We started from a nanobody set against bS6, a protein of the bacterial small ribosomal subunit.

Target sequence: MPLYETMLIARQDLSPAQVDELAAGYAKIITDGDGTVLKTDNWGLKTLGYRIQKNKKGHYVLFNFDTQSPALLEMERLMRLSEDVLRYISVKVDAFAVEEEEPETTDEKKEAA

Starting nanobody: QVQLVESGGSLVQPGGSLRLSCAASGRTSSLQTMGWFRQAPGKEREFVAAILLAFGSPNYADSAKGRFTLSRDNTKNTVYLQMNSLKPDDTAVYYCAAVSRFTLRIAPDAYTYWGQGTQVTVSS

Residues are numbered sequentially along each chain, not by an antibody scheme. Every structure and effect described here came from a prediction model, and real binding may differ.

The nanobody rested two loops on the target's strands. From CDR2, L52 lay against the target's W43 and Y60, F55 covered M7, I9, R87 and I89, and S57 hydrogen-bonded to Y60. From CDR3, R101 formed salt bridges with the target's E5 and E99, F102 sat on a largely hydrophobic patch around M7 and L62, and L104 leaned on W43 and K46.

Each variant was built on the best design so far, the parent sequence, and compared with it. All swaps were in the nanobody.

## Variant 1: F55→L + R105→Y

In CDR2, F55 covered the target's M7, I9, R87 and I89, while R105 in CDR3 only grazed E99. Predicted affinity was lower. The model could not place this variant reliably, so neither the new contacts nor each swap's share of the loss could be read.

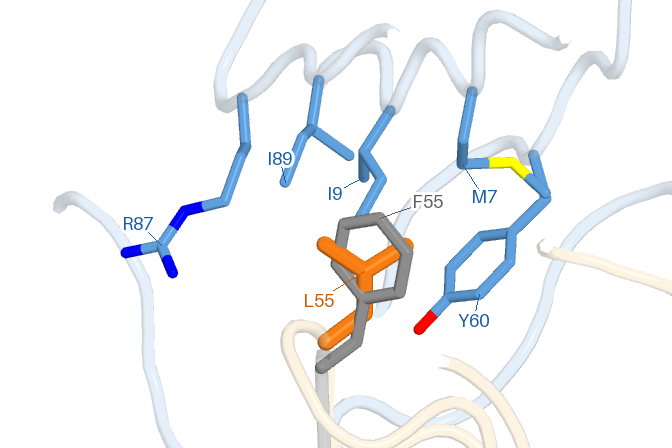
F55→L beside the target's M7, I9, R87 and I89, with the old side chain gray, the new one orange and target residues blue. Each close-up shows one of several predicted models, with close polar atoms joined by dashes; the text goes by what most predictions agree on, which may be fewer bonds.

## Variant 2: F55→W

Here the ring over the target's M7 and I89 was enlarged, with nothing else changed. Computed binding went down. No dependable binding arrangement emerged; perhaps tryptophan was too bulky for that space.

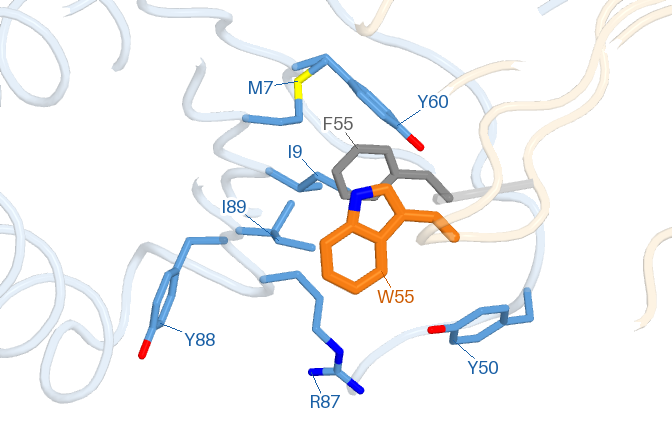
F55→W among the target's M7, I9, Y50, Y60, R87 and I89.

## Variant 3: F102→I

F102 contacted the target's E5, M7, W43, L62 and V91, and its backbone hydrogen-bonded to E5. The swap was expected to hurt. The placement became uncertain, but isoleucine is also hydrophobic, which suggested that the patch needed the reach or flat shape of the ring.

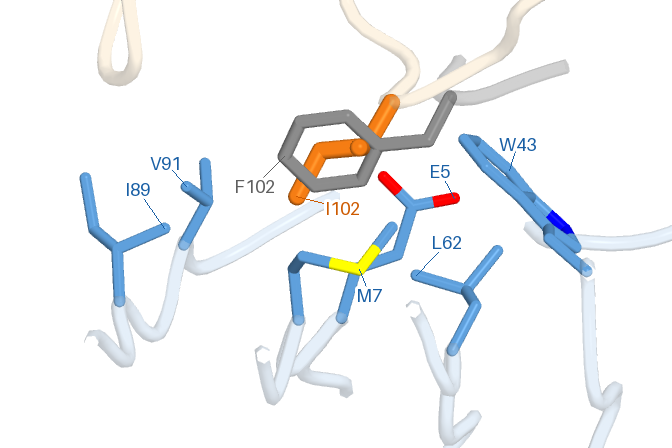
F102→I near the target's E5, M7, W43, L62 and V91.

## Variant 4: S57→I + S100→P

S57 touched and hydrogen-bonded to the target's Y60, whereas S100 in CDR3 had no lasting partner. Predicted affinity was about unchanged, so the parent sequence stayed. I57 lay against the target's L48 and Y60 without the hydrogen bond, and P100 brushed V93. The nanobody shifted, and its R101 stopped resting on the target's E5. Gains and losses may have cancelled.

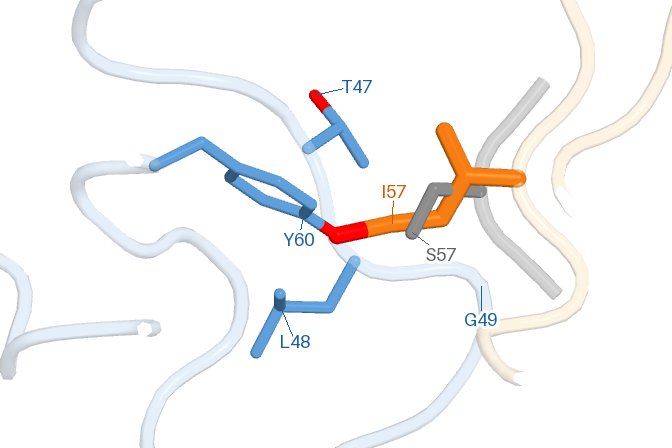
S57→I with the target's T47, L48, G49 and Y60.

## Variant 5: F102→R + L104→Y

Both old residues touched the target's W43, with F102 also reaching M7, L62 and V91, and L104 reaching K46. The calculation disfavored the pair. It gave no trustworthy complex. A charge on a hydrophobic patch was a plausible cost, though the tyrosine could also have contributed.

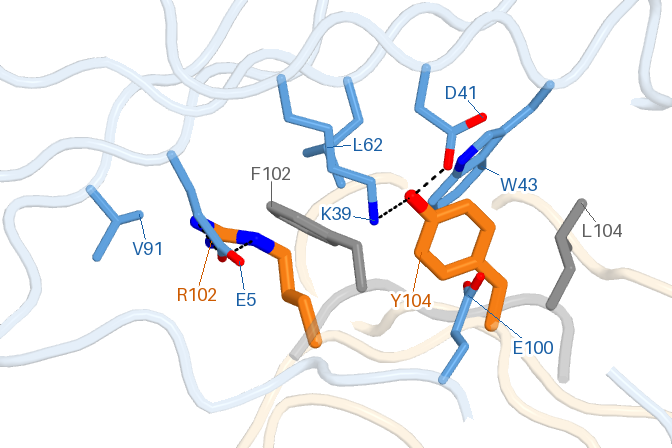
F102→R + L104→Y near the target's E5, D41, W43, L62 and V91.

## Variant 6: L52→F + R101→K

L52 nestled against the target's W43 and Y60, and R101 paired with E5 and E99. Predicted affinity decreased. The docking was too uncertain to show why. Phenylalanine adds bulk, and lysine keeps the charge but loses arginine's broad hydrogen-bonding group, so either might have mattered.

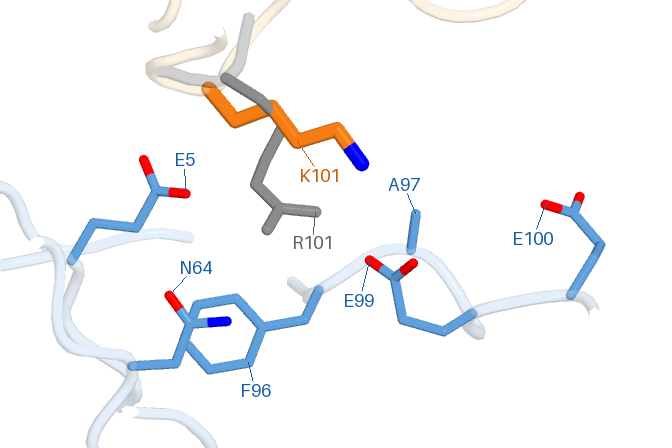
R101→K with the target's E5, F96, E99 and E100.

## Variant 7: L104→E + R105→T

L104 lay against the target's W43 and K46, and R105 was at the fringe, near E99. Computed binding went up, and this variant became the parent sequence.

E104 kept the W43 contact and formed a salt bridge with K46, while T105 made no steady contact. Elsewhere, the nanobody's R101 gained the target's F96, and its K76 came near the target's R87, a potentially repulsive pairing. The salt bridge was the likeliest benefit, since glutamate offers a short carbon stretch to the tryptophan and a charge to the lysine. Neither swap was tested alone, however.

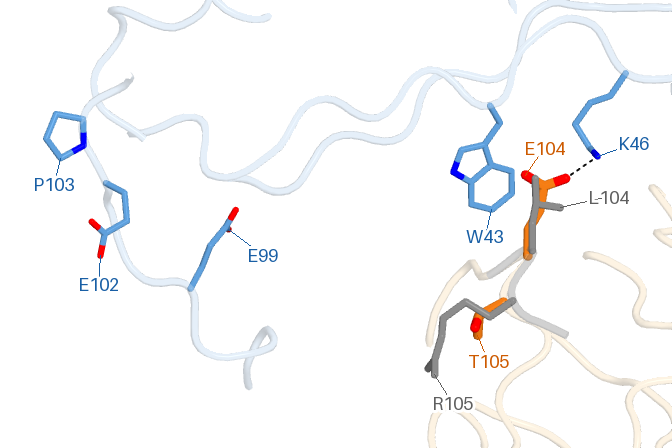
L104→E + R105→T with the target's W43, K46 and E99.

## Variant 8: F55→E + F102→S

F55 still covered the target's M7, I9, R87 and I89, and F102 now sat on E5, M7, L62 and I89. Predicted affinity was far lower. No convincing complex formed in the model. Trading both rings for polar groups probably left too little to cover the hydrophobic surface.

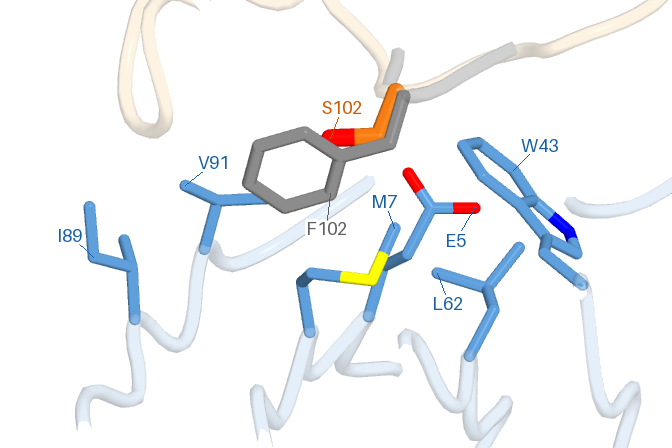
F102→S, with the variant laid onto the earlier design's pose, beside the target's M7, W43, L62, I89 and V91.

## Variant 9: G56→T

G56, in CDR2, made only glancing contact with the target's G49. This swap was disfavored by the calculation. T56 touched G49 just as lightly, and the nanobody's K76 moved away from the target's R87, so the contacts did not explain the loss. The loop may have needed a backbone shape that glycine adopts more easily.

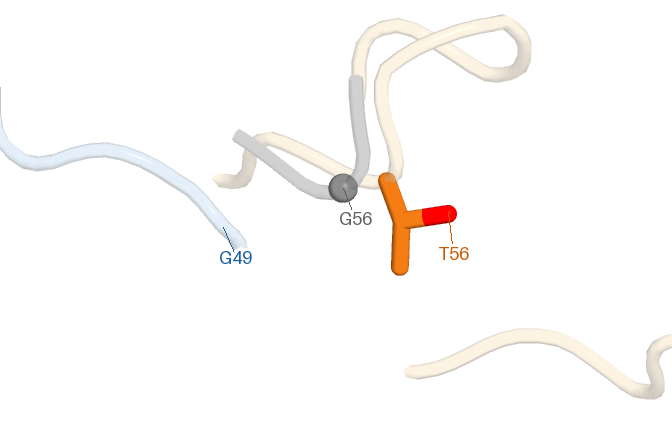
G56→T next to the target's G49.

## Variant 10: L52→F + S57→A

Both old residues met the target's Y60, S57 through a hydrogen bond, and L52 also touched W43. Computed binding fell. F52 kept only W43, and A57 merely skimmed T47, G49 and Y60. The nanobody's R101 no longer rested on the target's E5, and the K76 approach to the target's R87 disappeared. Loosening the hold on Y60 was a likely cause.

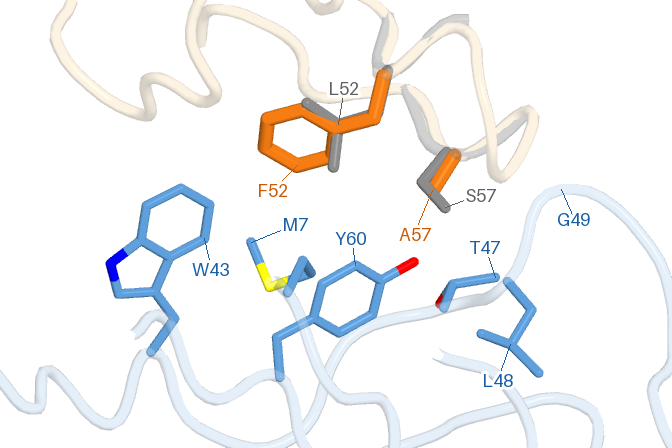
L52→F + S57→A with the target's W43, T47, G49 and Y60.

## Variant 11: L52→M + F55→W

These swaps replaced the leucine against the target's W43 and Y60 and the phenylalanine over M7, I9, R87 and I89. Predicted affinity decreased sharply. The model found no settled position for the nanobody. Tryptophan had already been disfavored alone, on the earlier parent sequence, and methionine's part remained unknown.

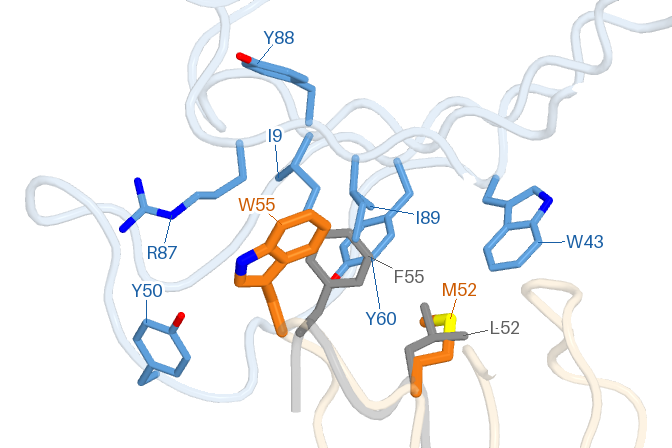
L52→M + F55→W among the target's I9, W43, Y60, R87 and I89.

## Variant 12: S57→T + E104→V

S57 hydrogen-bonded to the target's Y60, and E104 touched W43 while pairing with K46. The combination was expected to hurt a great deal. T57 preserved serine's contacts, and V104 still touched W43, but the salt bridge was gone. That pointed to the charge at 104, although a cost from threonine could not be excluded.

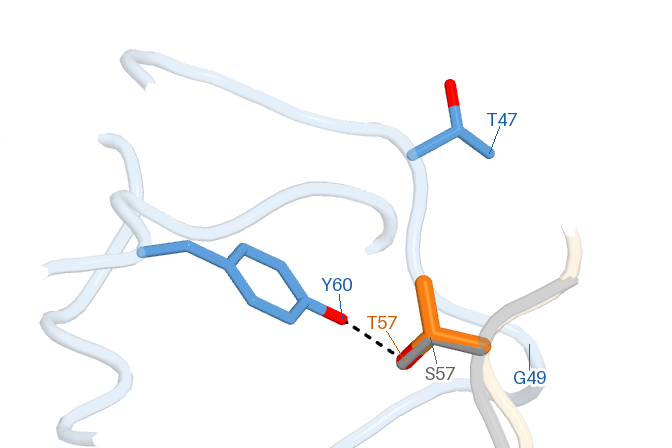
S57→T, with the old binder laid onto the new pose, near the target's T47, G49 and Y60.

## Variant 13: F102→Y

This swap added a hydroxyl to the ring lying on the target's E5, M7, L62 and I89. Computed binding went down steeply. Y102 kept the backbone hydrogen bond to E5 and most of the packing but lost I89, and the nanobody's K76 drew away from the target's R87. The hydrophobic patch probably had no room or partner for a hydroxyl.

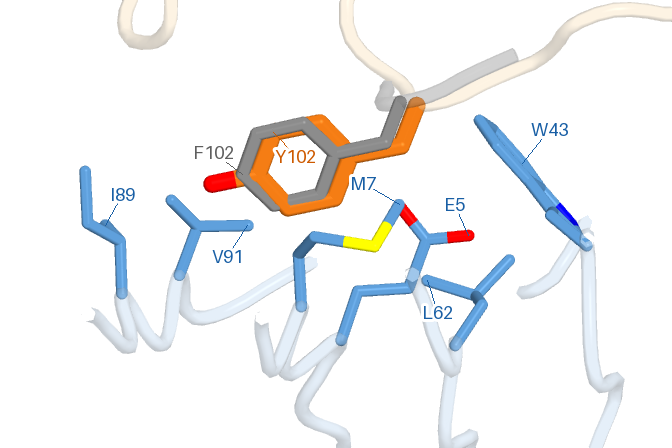
F102→Y with the target's E5, M7, L62, I89 and V91.

## Variant 14: F55→Y + S57→Y

F55 covered the target's M7, I9, R87 and I89, while S57 reached only Y60. Predicted affinity was higher, making this the new parent sequence.

Y55 kept the old contacts, added Y60, and hydrogen-bonded to the backbone of the target's M7 and I89. Its own backbone bonded to that of G49. Y57 gave up the hydrogen bond to Y60 but spread across W43, K46 and Y60. Unlike at 102, a hydroxyl at 55 apparently found partners, and the ring at 57 covered more surface. Either or both could have supplied the gain.

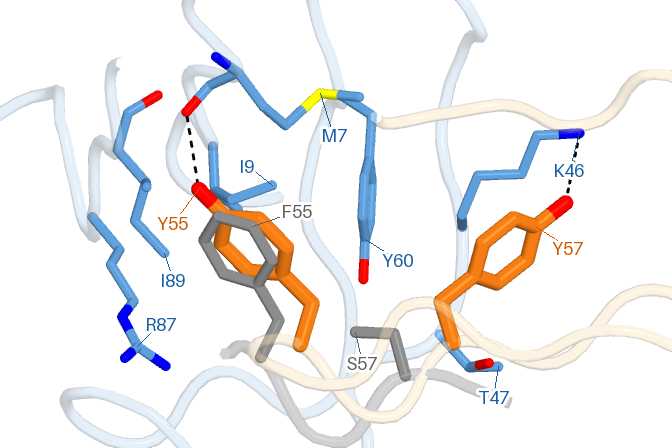
F55→Y + S57→Y with the target's M7, I9, K46, Y60, R87 and I89.

## Variant 15: Y55→A + E104→M

Y55 combined broad packing with hydrogen bonds to the target's M7, G49 and I89, and E104 sat against W43 and paired with K46. The calculation strongly disfavored this variant. Its placement was unreliable. Removing the ring and the charge together left the cause open, though the result echoed the loss of glutamate in variant 12.

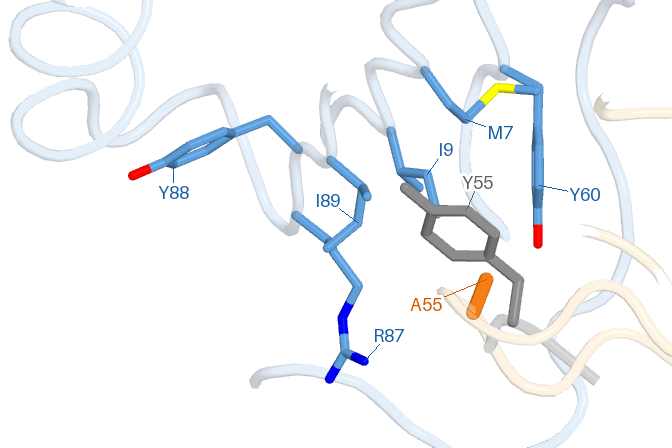
Y55→A near the target's M7, I9, Y60, R87 and I89.

## Variant 16: Y55→G

This swap alone removed the whole side chain lying on the target's M7, I9, Y60, R87 and I89. Predicted affinity increased, and the variant replaced the parent sequence.

G55 kept the backbone hydrogen bond to the target's G49 and added one to Y50. The nanobody's G56 now bonded to G49 too, and its A54 touched I89 and traded a backbone hydrogen bond with R87 for one with Y60. R101 lost the target's F96. Glycine probably let CDR2 settle against the target's loop in a shape that residues with side chains, perhaps even alanine, could not easily take.

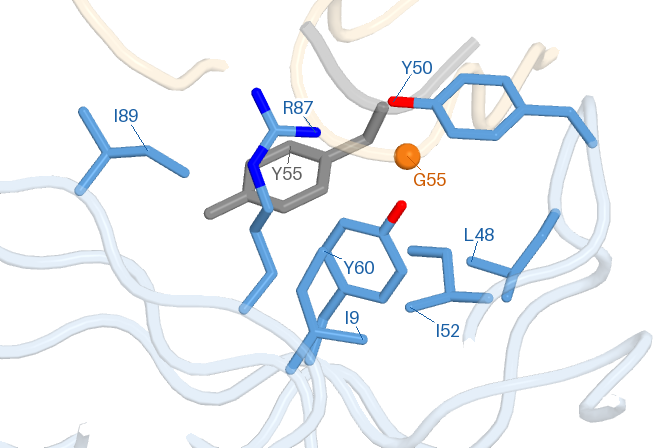
Y55→G with the target's L48, Y50, Y60, R87 and I89.

## What this target wants

The best design was variant 16, which carried F55→G + S57→Y + L104→E + R105→T. Its predicted affinity was far higher than that of the start, and its modelled interface was moderately confident.

Final nanobody: QVQLVESGGSLVQPGGSLRLSCAASGRTSSLQTMGWFRQAPGKEREFVAAILLAGGYPNYADSAKGRFTLSRDNTKNTVYLQMNSLKPDDTAVYYCAAVSRFTETIAPDAYTYWGQGTQVTVSS

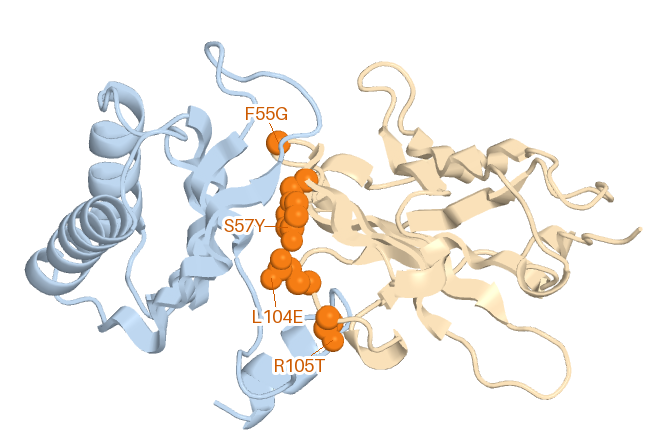
The whole final complex, with the target pale blue, the nanobody pale orange and the side chains that differ from the start as orange spheres.

In CDR3, the predictions favored phenylalanine at 102, on the target's M7, L62, I89 and V91; even isoleucine or tyrosine was expected to hurt. They favored glutamate at 104, against the target's W43 and K46, and arginine at 101, paired with E5, although both positions were only changed alongside others.

In CDR2, they favored glycines at 55 and 56, whose backbones bonded to the target's loop at G49 and Y50. Tyrosine at 55 was a workable alternative. The target's W43 and Y60 were covered by leucine at 52 and tyrosine at 57, the latter also hydrogen-bonding to K46 in the final model, though neither position was tested alone.

The calculations argued against tryptophan at 55, threonine at 56, any tested replacement of F102, and variants that gave up the charge facing the target's K46.